Antibody Fv design against an RNA-binding protein from Gammaproteobacteria

Target sequence: MVIMLFNVPADASVDELRDFLAGHGMSDASDLELVPGDGSQPAATFRLPVSASVAETVAEHLKGKVWREHVLGAQALLMTSH

Starting design, numbered sequentially along each chain: VH: QVQLVQSGAEVKKPGSSVKVSCKASGYTLTYYAIHWVRQAPGQGLEWIGYIIASLGLLEYNQKFKDKATITADESTNTAYMELSSLRSEDTAVYYCARDSEDGLYWGQGTLVTVSS VL: DIQMTQSPSTLSASVGDRVTITCSASSSVKSLHWYQQKPGKAPKLLIYTISNLASGVPARFSGSGSGTEFTLTISSLQPDDFATYYCHQDYKLPLTFGQGTKVEVK

Predicted starting complex, target first:
Amino acid sequence: MVIMLFNVPADASVDELRDFLAGHGMSDASDLELVPGDGSQPAATFRLPVSASVAETVAEHLKGKVWREHVLGAQALLMTSH
Amino acid sequence: QVQLVQSGAEVKKPGSSVKVSCKASGYTLTYYAIHWVRQAPGQGLEWIGYIIASLGLLEYNQKFKDKATITADESTNTAYMELSSLRSEDTAVYYCARDSEDGLYWGQGTLVTVSS
Amino acid sequence: DIQMTQSPSTLSASVGDRVTITCSASSSVKSLHWYQQKPGKAPKLLIYTISNLASGVPARFSGSGSGTEFTLTISSLQPDDFATYYCHQDYKLPLTFGQGTKVEVK
């Protein structure tokens, strides 16, 4: 399942994202990507090997976390495509 | 291959409690959602709840919120479920299962029998 | 809560028959799995995410559906396939299972 983070630091690297996720108990996250925001805030995506309902709980847990003075938004992308 | 090995069968009296263990091998349990599911004799499957210990996250089925307590111990790589105020209707096989994108991977089950 | 309803509850069949089991969800789900359970054993994953065969599962098993209606099909029933089958949704909390379909000898 893919989780999207919103309002990430604009100059963050993939390595910084990995360290942030590992520090929050997600050392097994994969496919880490930094994506430009829709003109408002930069975003990031990562994958966890979890069910849809668990991914939603993880996203809800990440909402409001602070990373380098940015208050994060988060959403689980509940897709079943290849 | 990942495995979940559960504690042995229990026979309990009404009003007592029981604690079932679920030990993981082949991976670090605390990074995964570990579910608990029950099956009463001759009945279907009911989800009780799960824990993700590394995140400190717990979710319960509302039906079991006052009956079950789910915990984990990182040092022993073991999840636990404690059932309180046991009644005869709590007689069931209790499974732990690891969450994944491709469904649940189950332990062998633990029979808990509650009889007066 | 998303209720899962299986049909039929019991199905009598012979070796070689095509078996179809349906699962209806009370609201739309995007992740649905099928399990096989034999007496005294834990459930075993057959189909994950509607239509994908689990490792080691024979090709005679298939899954299909979308939205609220899902089907498990056994194209040619074998002696090993007499068991109880459950659908399961892990899309929304609480996780729910169908009541089961027992496939028994005709």

All structures and binding outcomes described here come from computation rather than experiment.

Step 1. With VH A33E and VH E101D, the design is a poorer predicted binder, and both changes are dropped. In CDR-H1, A33 packs against target V54; glutamate keeps this and hydrogen-bonds to target S51, while VH D99 loses its bond to that backbone. In CDR-H3, the shorter D101 retains the salt bridge to target R47 but not the bond to the M1 backbone. Crowding two acids around S51 may be unfavorable, though either change could be responsible.

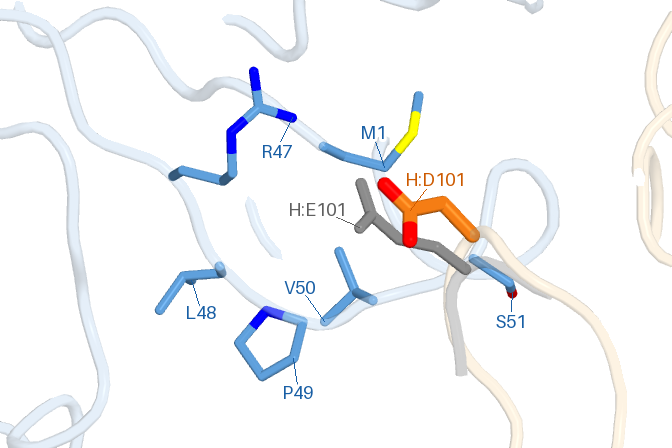
VH E101D near target M1 and R47, with the old side chain in gray, the new one in orange and target residues in blue. Here and below, any dashes link polar atoms that lie close in one sampled model; the discussion ignores those that don't recur across predictions.

Step 2. VH Y31N together with VL S31Y gives a better predicted binder, which becomes the working design. In CDR-H1, asparagine gives up the tyrosine's packing on target S27 and only grazes D28. In CDR-L1, where serine hardly reaches target A52, tyrosine packs against M1, A52, L78 and M79 and hydrogen-bonds to the M79 backbone. Covering this hydrophobic patch with a ring is the likelier source of the gain, although the changes are not tested separately.

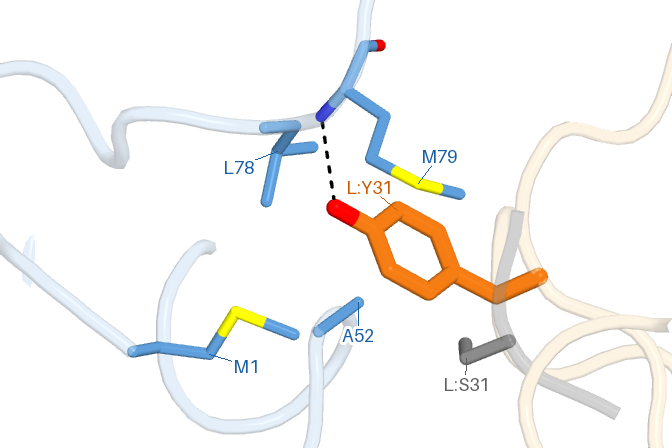
VL S31Y with target M1, A52, L78 and M79.

Step 3. VL V29I leaves predicted binding about the same and is not kept. Neither side chain at this CDR-L1 position makes lasting contact with the target, so the added methyl group presumably has nothing to gain.

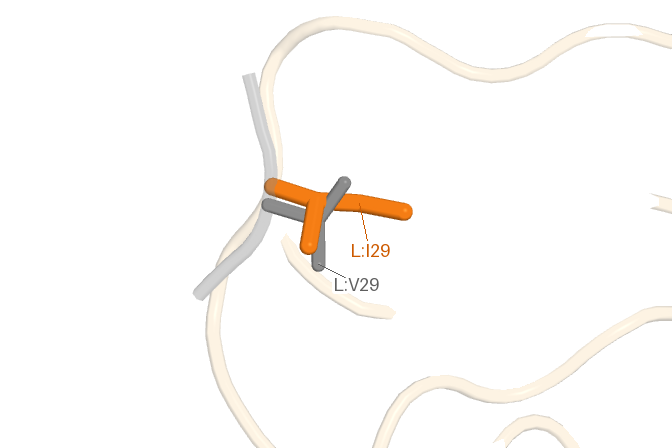
VL V29I, with no target residue near enough to be drawn.

Step 4. Combining VH Y50F and VL L95F makes a much poorer predicted binder, and the working design stands. In CDR-H2, Y50 packs on target V54 and hydrogen-bonds to T57 and the S53 backbone, while L95 in CDR-L3 just brushes S53. The variant cannot be placed reliably on the target, so its contacts are unknown. Losing the hydroxyl or adding a bulky ring beside the target helix could each be the cause.

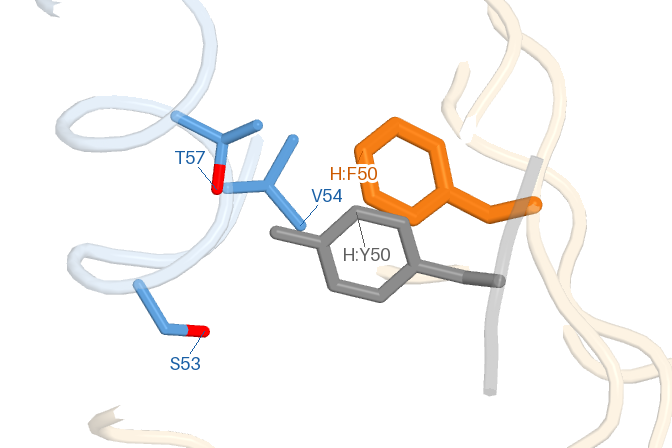
VH Y50F with target S53, V54 and T57.

Step 5. The design carrying VL Y31G and VL L95F is a much poorer predicted binder and is set aside. Again, no dependable model of the complex emerges. Glycine removes the ring that covers target M1, A52, L78 and M79, a plausible cost. However, L95F is shared with step 4 and could account for both results.

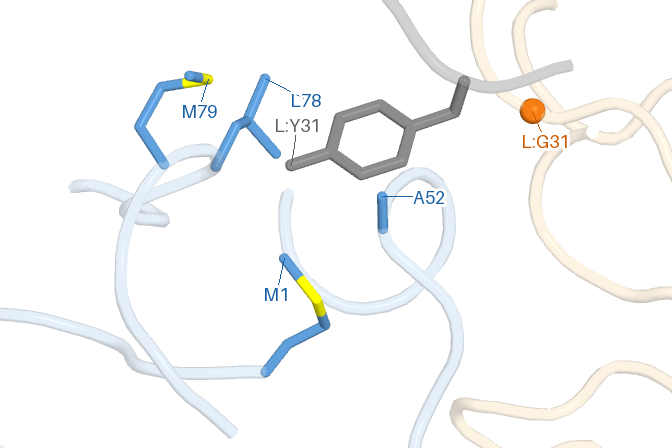
VL Y31G with target M1, A52, L78 and M79.

Step 6. VH I52Y yields a better predicted binder and is carried forward. Isoleucine at this CDR-H2 position packs only on target V54, whereas tyrosine spans V50, V54 and V58. Nearby, VH L57 gains packing on V58, while VH Y50 loses its bond to the S53 backbone and VH L55 leaves G25. The broad ring probably suits this valine surface well enough to outweigh those losses.

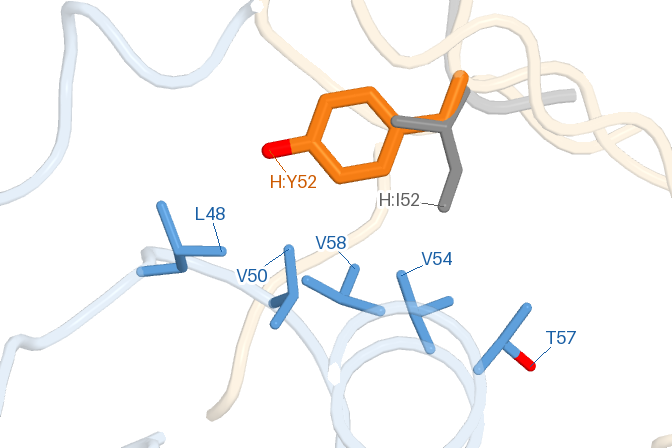
VH I52Y with target V50, V54 and V58.

Step 7. VH S54Y paired with VL L93T produces a much poorer predicted binder, so neither stays. In CDR-H2, S54 packs on target G25 and hydrogen-bonds to its backbone; tyrosine keeps only the packing. In CDR-L3, threonine loses most of the leucine's contact with target S53. A small hydrogen-bonding residue may fit the G25 loop better than a ring does, but the two losses cannot be separated.

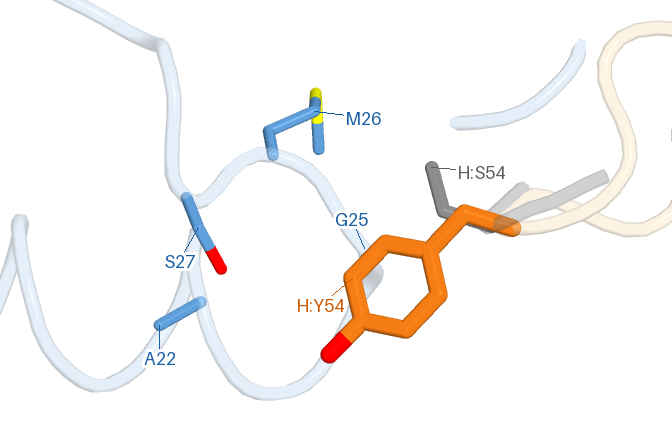
VH S54Y with target G25, M26 and S27.

Step 8. With VH Y32R and VL L95Q, the Fv is a better predicted binder and becomes the working design. Arginine in CDR-H1 preserves the tyrosine's packing on target P49 and adds a salt bridge to D28. Glutamine in CDR-L3 turns a marginal contact into hydrogen bonds with target S51 and S53, and VL K92 regains a salt bridge to E56. Both new side chains complement polar target groups, so either or both may contribute.

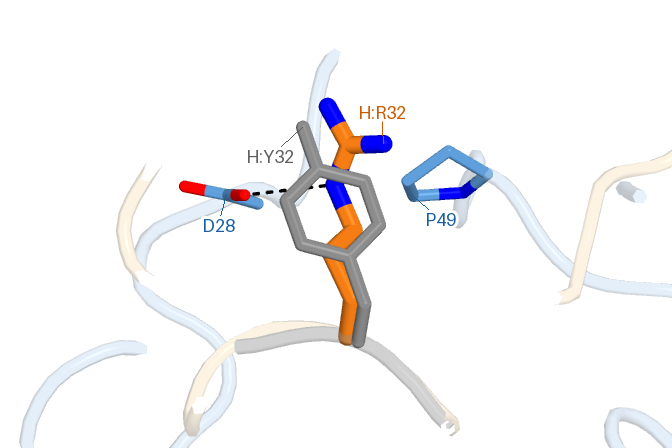
VH Y32R with target D28 and P49.

Step 9. Introducing VH Y50R and VH Y52R results in a much poorer predicted binder, which is discarded. R50 still packs on target V54 and hydrogen-bonds to S53 and T57. R52 leaves the valines V50, V54 and V58 for the G25 backbone and a salt bridge with D28. The new polar contacts apparently do not repay the lost hydrophobic cover, and placing more positive charge near VH R32 may add to the cost.

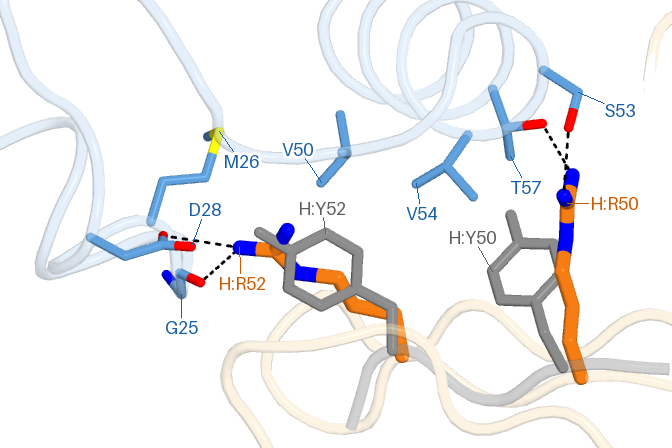
VH Y52R and Y50R with target G25, D28, V50, S53, V54 and T57.

Step 10. After VL Y91W, the design is neither a better nor a poorer predicted binder, and tyrosine stays. Both rings at this CDR-L3 position pack on target L78, and tryptophan also reaches A52. Elsewhere, VL K92 gains packing on E56 and VH N31 slips off D28. The site seems to accept a larger ring without rewarding it.

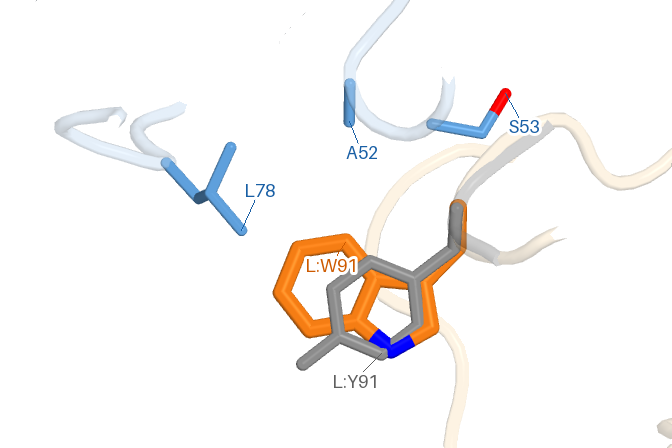
VL Y91W with target A52, S53 and L78.

Step 11. VH E101R makes an essentially equal predicted binder and is not adopted. The salt bridge to target R47 gives way to a close approach of like charges, yet packing on M1 and the backbone hydrogen bond to V50 persist. This tolerance of charge reversal suggests that the salt bridge contributes little. It also makes A33E the likelier problem in step 1, although aspartate's shorter reach could matter.

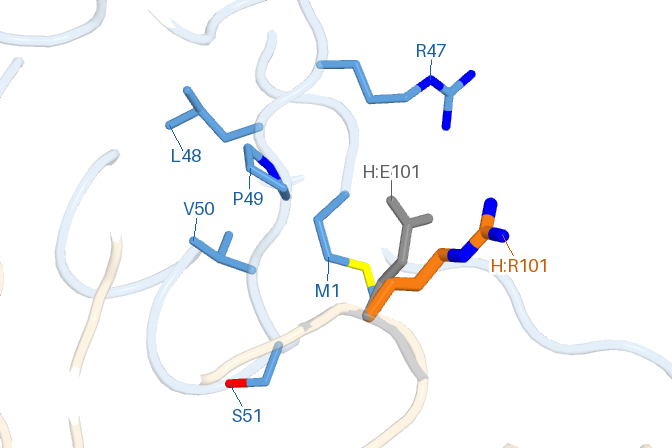
VH E101R with target M1, R47 and V50.

Step 12. VH Y52V gives a much poorer predicted binder, and the working design is unchanged. Valine scarcely reaches target V54 and misses V50 and V58, while VH L57 and VH D99 also lose packing on those valines. New hydrogen bonds from VH Y50 and VH E59 to the helix do not compensate. With step 6, this lone change suggests that position 52 needs size as well as hydrophobicity.

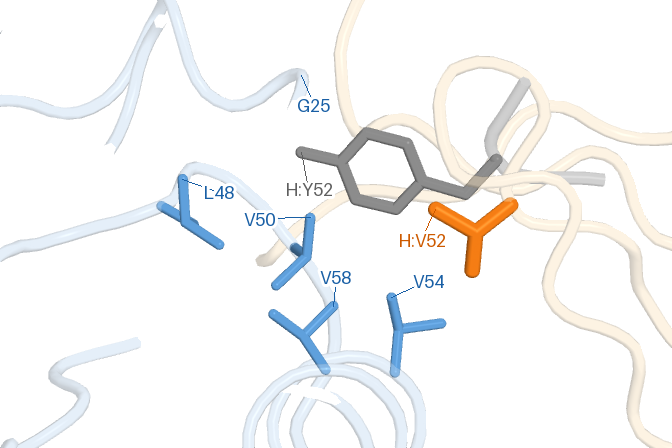
VH Y52V with target V50, V54 and V58.

Step 13. The pair VH Y50H and VH L55F makes a poorer predicted binder and is left behind. Histidine retains little of the tyrosine's packing on target V54. Phenylalanine, also in CDR-H2, keeps the leucine's contacts with target M26 and V58 and adds H61 and L62, but VH Y52 loses V50. Thinner cover over V54 and V50 may outweigh the wider reach, though neither change is isolated.

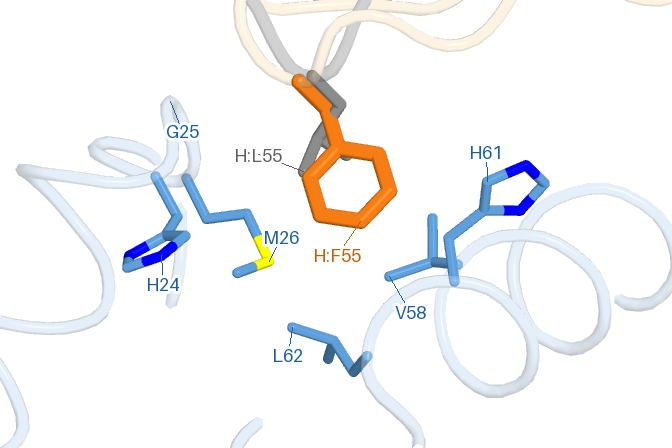
VH L55F with target M26, V58, H61 and L62.

Step 14. With VH Y52A and VH S100N, the design is a much poorer predicted binder, and both are dropped. Alanine makes no stable contact with the target valines. In CDR-H3, asparagine loses the serine's backbone hydrogen bond to target S51 and only skims P49, V50 and S51. Given step 12, removing the ring may be explanation enough, leaving the effect of S100N uncertain.

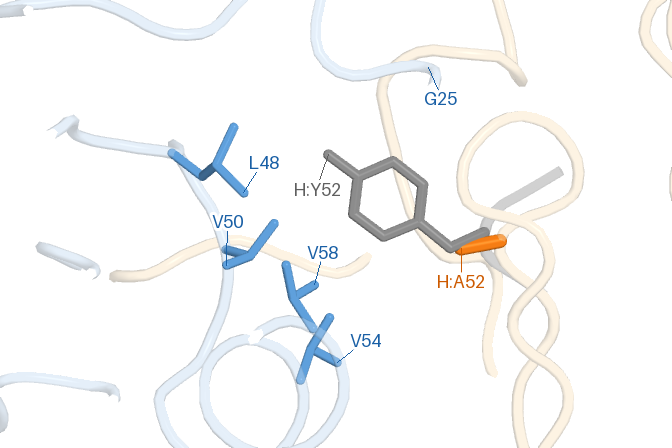
VH Y52A with target V50, V54 and V58.

Step 15. Changing VH D99N and VL D90N leads to a much poorer predicted binder, which is not kept. In CDR-H3, D99 hydrogen-bonds to the side chain and backbone of target S51 and packs on V50, S51 and V54; asparagine retains only V50. VH A33 and VH Y52 also lose V54. In CDR-L3, N90 keeps the aspartate's contacts with target S51 and S53. This points toward D99N, perhaps because a carboxylate accepts hydrogen bonds at the start of the helix better than an amide, though D90N may share the cost.

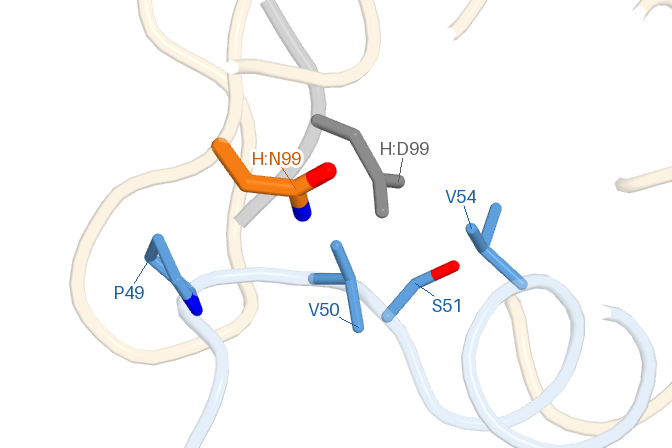
VH D99N with target P49, V50, S51 and V54.

The best design overall comes from step 8 and is a much better predicted binder than the start, with a confidently modelled interface. It carries VH Y31N, Y32R and I52Y, and VL S31Y and L95Q.

Final design: VH: QVQLVQSGAEVKKPGSSVKVSCKASGYTLTNRAIHWVRQAPGQGLEWIGYIYASLGLLEYNQKFKDKATITADESTNTAYMELSSLRSEDTAVYYCARDSEDGLYWGQGTLVTVSS VL: DIQMTQSPSTLSASVGDRVTITCSASSSVKYLHWYQQKPGKAPKLLIYTISNLASGVPARFSGSGSGTEFTLTISSLQPDDFATYYCHQDYKLPQTFGQGTKVEVK

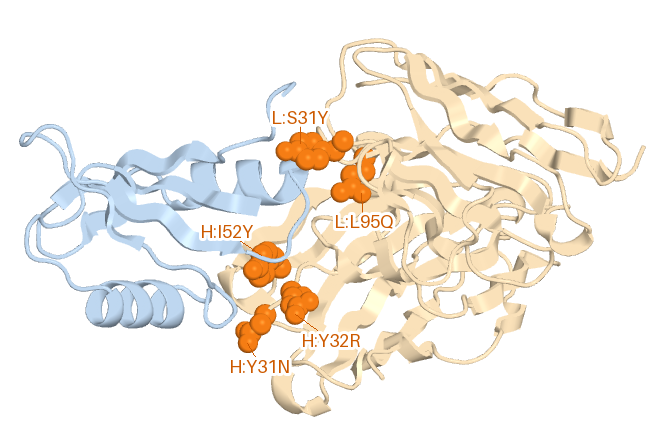
The final complex, with the target in pale blue, the binder in pale orange and side chains that differ from the start as orange spheres.

The predictions favor aromatic cover on the target's hydrophobic patches. The clearest case is tyrosine at VH 52 across target V50, V54 and V58, flanked by VH Y50, L55 and L57. Tyrosine at VL 31, over target M1, A52, L78 and M79, is supported too, though only by paired changes.

Around the start of the target helix, the predictions favor hydrogen-bonding partners: aspartate at VH 99 for S51, and glutamine at VL 95 for S51 and S53. At the neighboring target loop, they favor arginine at VH 32 facing D28 and serine at VH 54 against G25. These preferences also rest on paired changes. The charge at VH 101 and extra bulk at VL 29 or VL 91 appear to matter little.

The main thing to avoid is a small side chain at VH 52. Poorer predicted binders also accompany arginine there, each tested replacement of VH Y50, phenylalanine at VL 95, glutamate at VH 33 and neutralizing VH D99, always alongside another change. Added contacts do not reliably improve predicted binding, especially when they come at the expense of packing on the target's valines.